The target was the putative sulfur carrier protein TM_0983.

Target sequence: MAKYQVTKTLDVRGEVCPVPDVETKRALQNMKPGEILEVWIDYPMSKERIPETVKKLGHEVLEIEEVGPSEWKIYIKVK

Starting nanobody, numbered sequentially rather than by an antibody scheme: DVQLVESGGGLVQAGGSLRLSCAASGFKISDYFMYWGRQAPGKGREWVSGIDSVDGDTYYASSVKGRFTISRDNAKNTLYLQMNNLKPEDTALYYCATFMSSSDPVLRLKHYWGQGTQVTVSS

Backbone model:
Amino acid sequence: MAKYQVTKTLDVRGEVCPVPDVETKRALQNMKPGEILEVWIDYPMSKERIPETVKKLGHEVLEIEEVGPSEWKIYIKVK
Amino acid sequence: DVQLVESGGGLVQAGGSLRLSCAASGFKISDYFMYWGRQAPGKGREWVSGIDSVDGDTYYASSVKGRFTISRDNAKNTLYLQMNNLKPEDTALYYCATFMSSSDPVLRLKHYWGQGTQVTVSS
């Protein structure tokens, strides 16, 4: 069941601060407006930090989906 | 091939300073997150400091914040760690590192490390 037409998926599970945040910024830098990045995380602090960073960069957080115990997907639309 | 070569380690008295260098080849450090880690004898690896390629933001472990400064010279493709007010607890093998994402449909990270340079702080 695909909620979004994801352009790129970034898997940063197993990584801790600041890696998930840093690599999300880098992935977004290489994407075009209208594209959607799906970020896989399992570090709880990333659920707060990544949305803050994304908004500061001018992109849109579409959804933070909980997919298991301590596991989330963040959907980001590039603006 | 990715290669990271650290230098500048040595023996120093507590309260002293050292500047570590990391010469990178096979990639441009301006394109990737660069970081320093360390490993004390009989202990696991500890993350120390990093610098972001996108905006140049710097990050520090709480144990070194205010004493260590990460920097880079993109023209020389070299990463630095200025270590001030050194303590015996800072004794470790210091290594330079980066991570790179794959080009698969799912971007996954692979970490690369150098061999390290020894820093020994005597009391």
């Amino acid at each position: 069941m695909a909620k979004y037409q994801v352009t790129k998926t970034l898997d940063v599970r197993g990584e801790v601060c600041p890696v998930p945040d840093v690599e999300t910024k880098r992935a977004l830098q290489n994407m075009k407006p209208g594209e959607i990045l799906e970020v896989w995380i399992d570090y709880p602090m990333s659920k707060e930090r990544i949305p803050e960073t994304v908004k500061k960069l001018g992109h849109e957080v579409l959804e933070i989906e909980e997919v298991g115990p301590s596991e989330w997907k963040i959907y980001i639309k590039v603006k | 091939d990715v290669q990271l070569v650290e230098s500048g380690g040595g023996l120093v008295q507590a309260g002293g300073s050292l500047r570590l260098s990391c010469a990178a080849s096979g990639f441009k450090i301006s394109d990737y997150f660069m970081y320093w880690g360390r490993q004390a004898p009989g202990k696991g690896r500890e993350w120390v400091s990093g610098i972001d390629s996108v905006d140049g933001d710097t990050y520090y472990a709480s144990s070194v914040k205010g004493r260590f400064t990460i920097s880079r010279d993109n023209a020389k493709n070299t990463l630095y760690l200025q270590m001030n007010n050194l303590k015996p607890e800072d004794t470790a093998l210091y290594y330079c590192a980066t991570f790179m994402s794959s080009s698969d449909p799912v971007l996954r990270l692979k970490h690369y490390w150098g061999q390290g340079t020894q820093v020994t702080v005597s009391s």

All structures and binding effects described here were computed, and would need experiments to confirm them.

The first variant carried F99H in the binder's CDR3, and its predicted interface was about as good as that of the reference, the best design so far and at this point the starting sequence. F99 lay against V19 and E23 on a target helix. Histidine kept both contacts and added a hydrogen bond to E23, while binder L107 picked up target K8. A polar group must shed water to form such a bond, which may have cancelled the gain. F99 stayed.

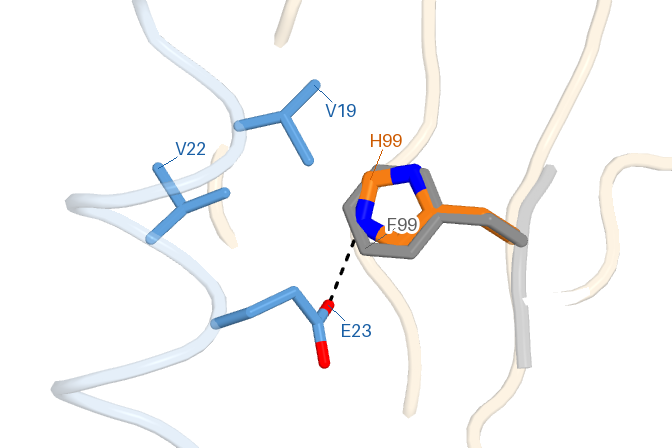
F99H beside target V19, V22 and E23, with the old side chain in gray, the new one in orange and target residues in blue. Throughout, dashed lines are the polar contacts of just the one model drawn; the discussion ignores those that don't recur across predictions.

The D57E variant, in CDR2, was predicted to bind about as strongly as the reference. D57 only grazed target K25, whereas the longer glutamate formed a salt bridge with it. Binder F99 and H111 also gained packing against target V22 and E15, respectively. K25 already paired with binder D52 and D55, so another acid probably had little to add. The mutation was not kept.

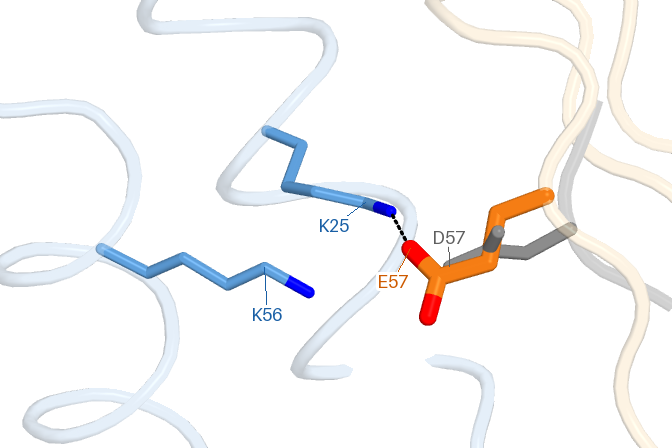
D57E with target K25 and K56.

With L107N in CDR3, the binder's hold on the target was expected to loosen. The backbone of L107 was hydrogen-bonded to that of T9 and D11 on a target strand, and its side chain rested on L10 between them. The variant could not be placed reliably, so its contacts were unknown. Plausibly, the small, polar asparagine could not supply the hydrophobic packing that supported this backbone pairing. Leucine was retained.

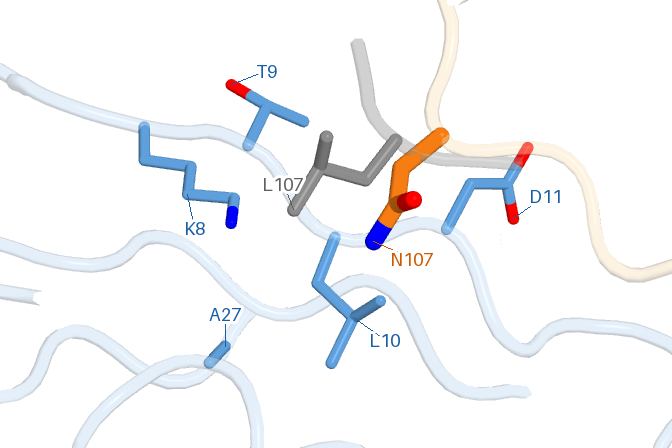
L107N with target K8, T9, L10, D11 and A27.

Relative to the reference, D52L in CDR2 was predicted to strongly disfavor complex formation. D52 touched target V22 and formed a salt bridge with K25. No dependable model of the new complex emerged, but leucine, although similar to aspartate in shape, has no charge to offer a lysine. The variant was dropped.

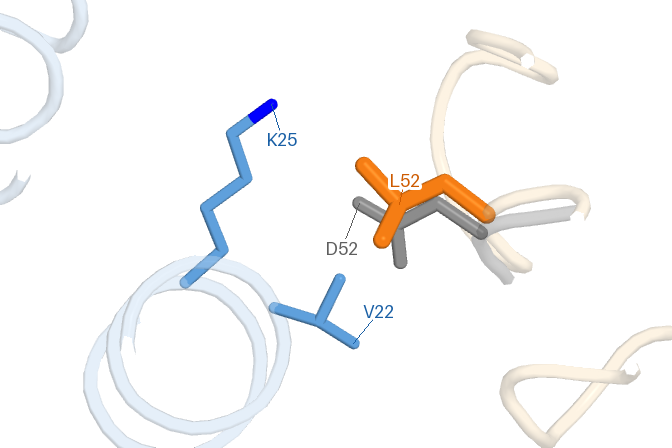
D52L with target V22 and K25.

D52I gave a computed interface far worse than that of the reference. Its binding geometry was also uncertain. Two differently branched hydrophobic residues had now fared alike, suggesting that nonpolar contact with target V22 could not replace the charge pairing with K25. D52 remained.

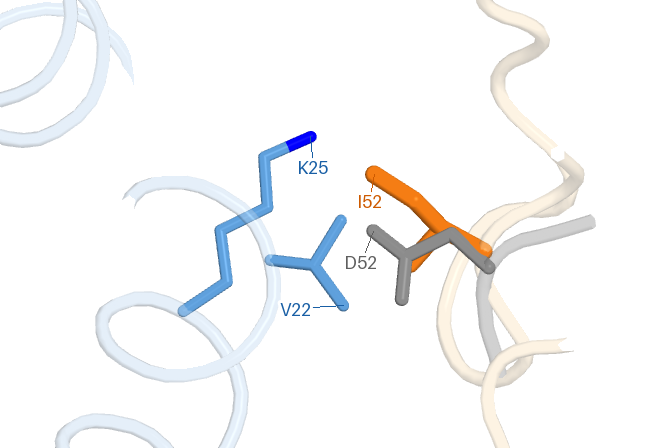
D52I with target V22 and K25.

The R108N variant, in CDR3, was modelled as binding less strongly than the reference. R108 lay against target D11 and formed a salt bridge with it, but also sat near the positive charge of target R13. Asparagine removed the charge behind both attraction and repulsion. Although the variant yielded no trustworthy structure, the outcome suggested that the interaction with D11 mattered more, and arginine was kept.

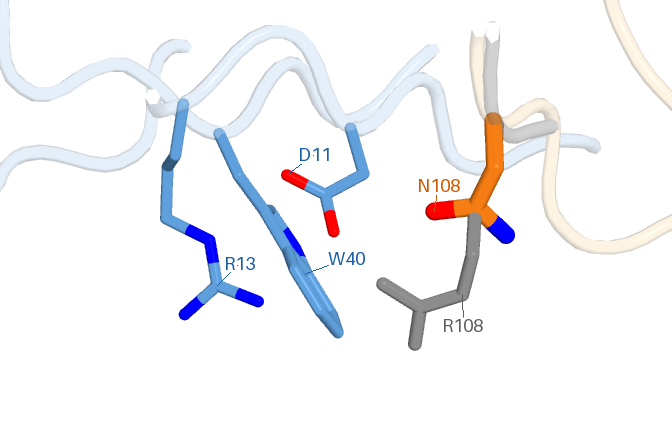
R108N with target D11, R13 and W40.

With Y32N in CDR1, the binder's predicted grip stayed about the same. The tyrosine leaned on target R26, which the shorter asparagine hardly reached, and binder L109 lost its contact with target V12. These contacts apparently contributed little, a reminder that a residue can touch the target without being essential. The reference was unchanged.

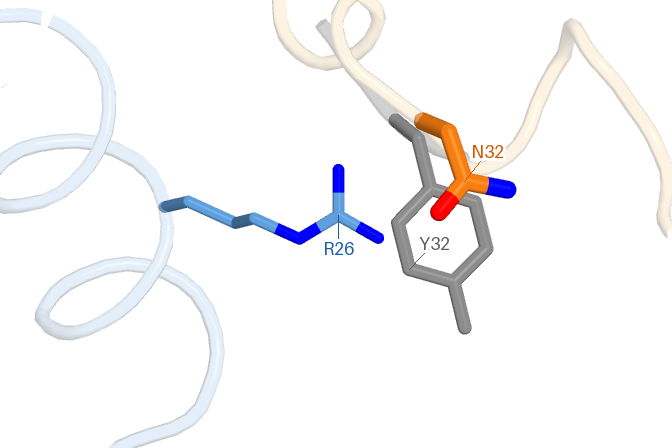
Y32N with target R26.

Y59A in CDR2 appeared, in the calculations, to disfavor complex formation. Y59 covered target P18 and V22, a nonpolar patch where a loop leads into the helix. The alanine variant had no reliably modelled complex, but a methyl group was unlikely to cover the same surface as an aromatic ring. Y59 was retained.

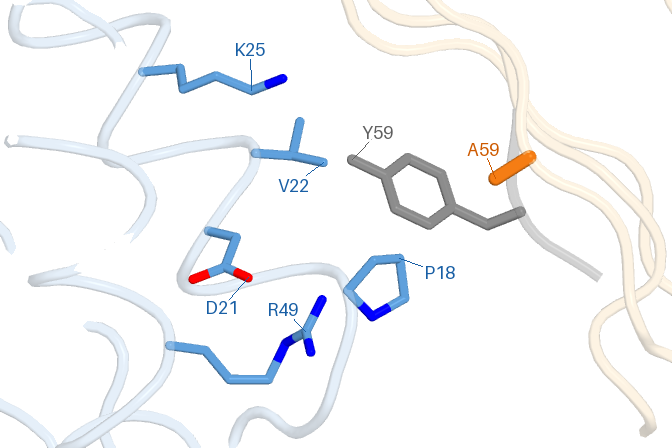
Y59A with target P18, D21, V22, K25 and R49.

S101W in CDR3 produced a better predicted interface than the reference had. Serine had only brushed target E23. Tryptophan hydrogen-bonded to E23 and packed against target L10, R26 and A27, spanning strand and helix. Elsewhere, binder L107 gained contact with target K8, and the backbone of binder D31 lost its hydrogen bond to R26. The large indole probably filled space that serine left empty, while its NH suited the nearby acid. This variant became the reference.

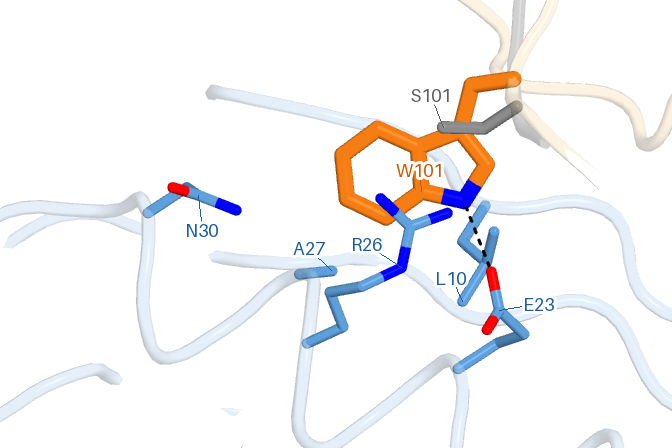
S101W with target L10, E23, R26, A27 and N30.

The L107Q variant was predicted to bind far less strongly than this new reference. Here L107 contacted target K8 and L10 while pairing its backbone with T9 and D11. No convincing arrangement was obtained with glutamine. Since a longer amide was unfavorable just as asparagine had been, polarity seemed a likelier problem than reach. L107 stayed.

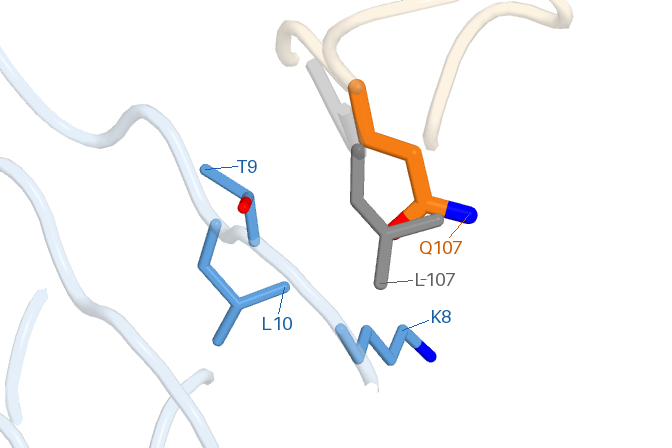
L107Q with target K8, T9 and L10.

With F33Y in CDR1, the binder's hold was expected to tighten. In the reference, F33 packed only against target V22, whereas tyrosine reached both P18 and V22. Binder L107 meanwhile lost its contact with target K8. Better coverage of the nonpolar patch may have helped, though phenylalanine had also reached P18 in the starting design, so the contacts did not fully explain the gain. F33Y was carried forward alongside S101W.

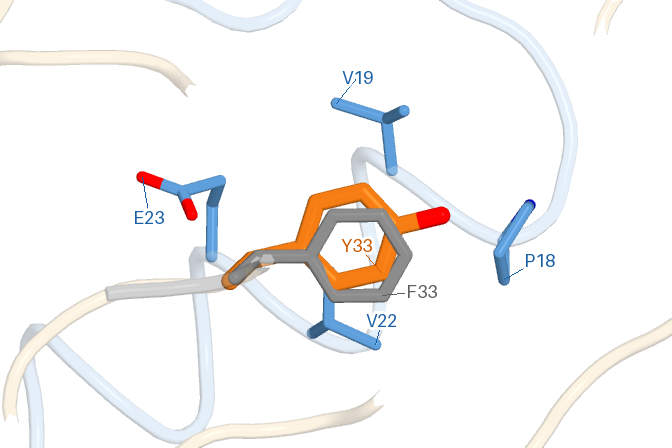
F33Y with target P18, V19, V22 and E23.

Compared with that reference, L107Y was computed to disfavor complex formation. Tyrosine preserved the backbone hydrogen bonds to target T9 and D11, but its side chain lay against K8 instead of L10. Binder W101 gained packing on L10, evidently without making up the difference. Together with the amide variants, this suggested that the site needed a hydrophobic side chain of leucine's size and shape. The mutation was discarded.

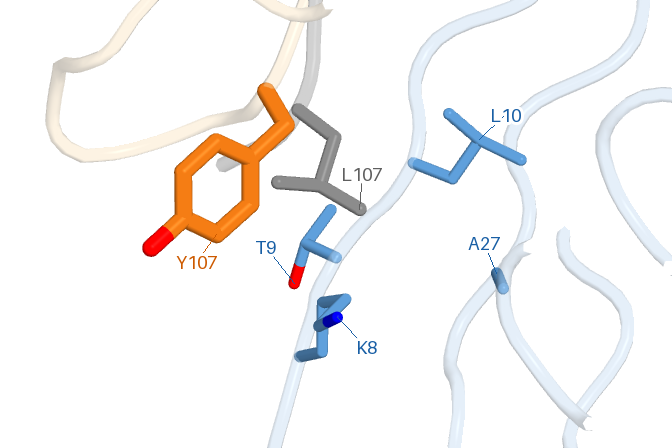
L107Y with target K8, T9, L10 and A27.

For F99I, the modelled interface was far better than that of the reference. In this background, F99 contacted only target V19. Isoleucine packed against both V19 and E23, and its backbone formed a hydrogen bond with target R26. The compact, beta-branched side chain may have let CDR3 settle against the helix in a way that the rings of phenylalanine and histidine did not. F99I joined the reference.

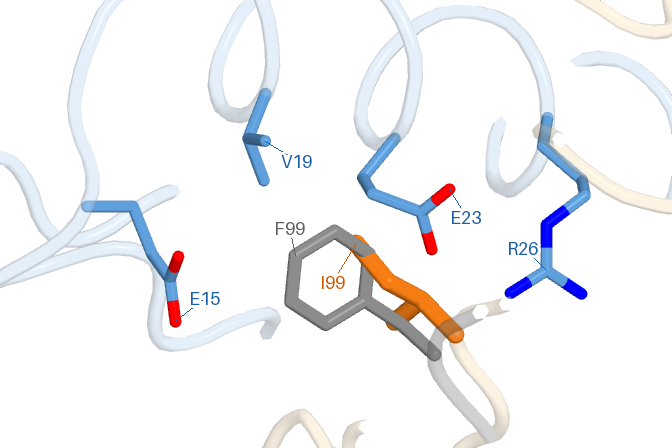
F99I with target E15, V19, E23 and R26.

The W101K variant was expected to bind far more weakly than the reference. Lysine still touched target L10 and engaged E23 through packing, a salt bridge and a hydrogen bond to its backbone. However, it gave up tryptophan's packing on R26 and A27 and brought a positive charge close to R26. Those costs apparently outweighed the salt bridge, even with a new contact from binder V54 to R26 and a new backbone hydrogen bond between binder P105 and target T9. W101 was kept.

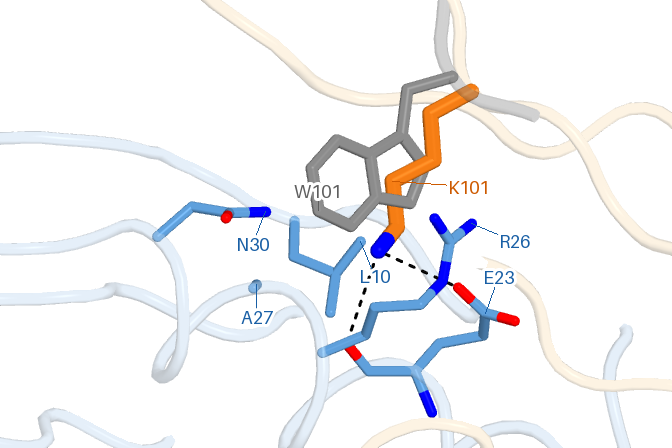
W101K with target L10, E23, R26, A27 and N30.

With W101E, the predicted hold loosened. Glutamate reversed the lysine's situation, forming a salt bridge with target R26 while sitting near the like charge of E23. The indole's packing disappeared, as did the hydrogen bond from binder I99 to R26 and the contact from binder L109 to target V12, although binder V54 gained contact with R26. With an acid and a base both bordering this site, either charge met a repelling neighbor, which probably helped make a large neutral ring the better fit. Tryptophan again stayed.

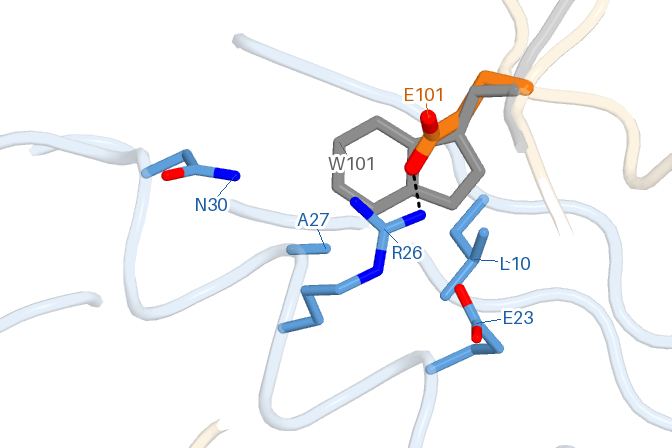
W101E with target L10, E23, R26, A27 and N30.

Relative to the reference, I99L was predicted to make complex formation less favorable. Leucine kept the packing on target V19 and E23 and the backbone hydrogen bond to R26. Binder V54 gained contact with target R26, and binder L109 lost target V12. Such similar contacts did not explain the outcome, though isoleucine's beta branch may have shaped the loop more suitably. I99 was retained.

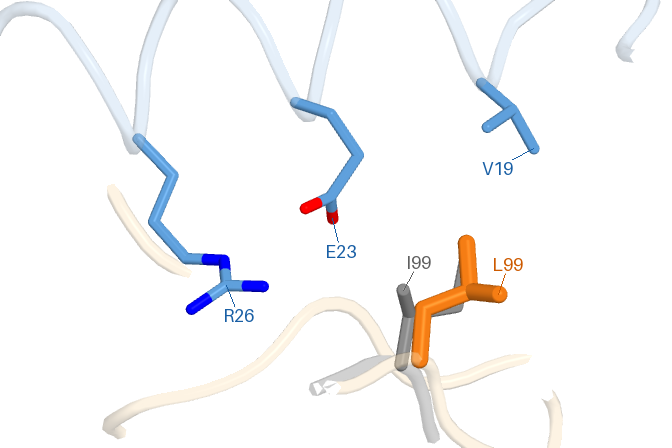
I99L with target V19, E23 and R26.

The best design overall combined F33Y, F99I and S101W. It was predicted to bind far better than the starting nanobody, and its interface was modelled with confidence.

Final sequence: DVQLVESGGGLVQAGGSLRLSCAASGFKISDYYMYWGRQAPGKGREWVSGIDSVDGDTYYASSVKGRFTISRDNAKNTLYLQMNNLKPEDTALYYCATIMWSSDPVLRLKHYWGQGTQVTVSS

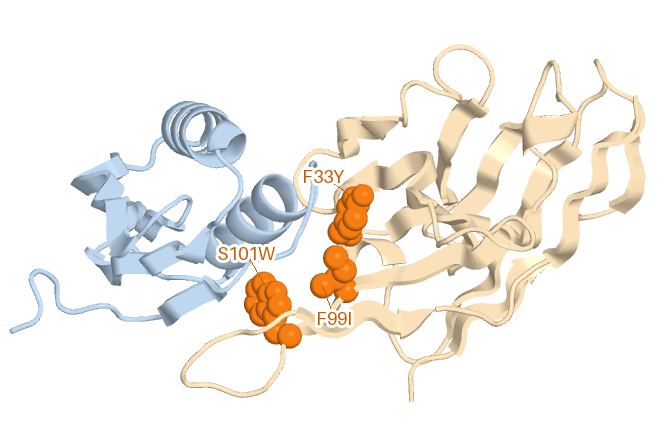
The whole final complex, with the target in pale blue, the binder in pale orange and the side chains of Y33, I99 and W101 as orange spheres.

Taken together, the predictions favored a binder whose CDR3 fitted closely against both the target's helix and its neighboring strand. That meant isoleucine at binder position 99 against target V19 and E23, tryptophan at 101 across target L10, R26 and A27, and leucine at 107 on target L10, with its backbone paired to the strand. They also favored tyrosines at binder positions 33 and 59 over target P18 and V22, aspartate at 52 facing target K25, and arginine at 108 facing target D11. Binder positions 32 and 57 each tolerated the one mutation tried.

The changes to avoid, by these predictions, were hydrophobic replacements for D52, removal of the Y59 ring or the R108 charge, either charge at 101, an amide or tyrosine at 107, and leucine or a ring in place of I99. An added hydrogen bond or salt bridge did not by itself ensure better predicted binding. The gains came from uncharged side chains that appeared to match the target's shape while leaving the existing charge pairs intact.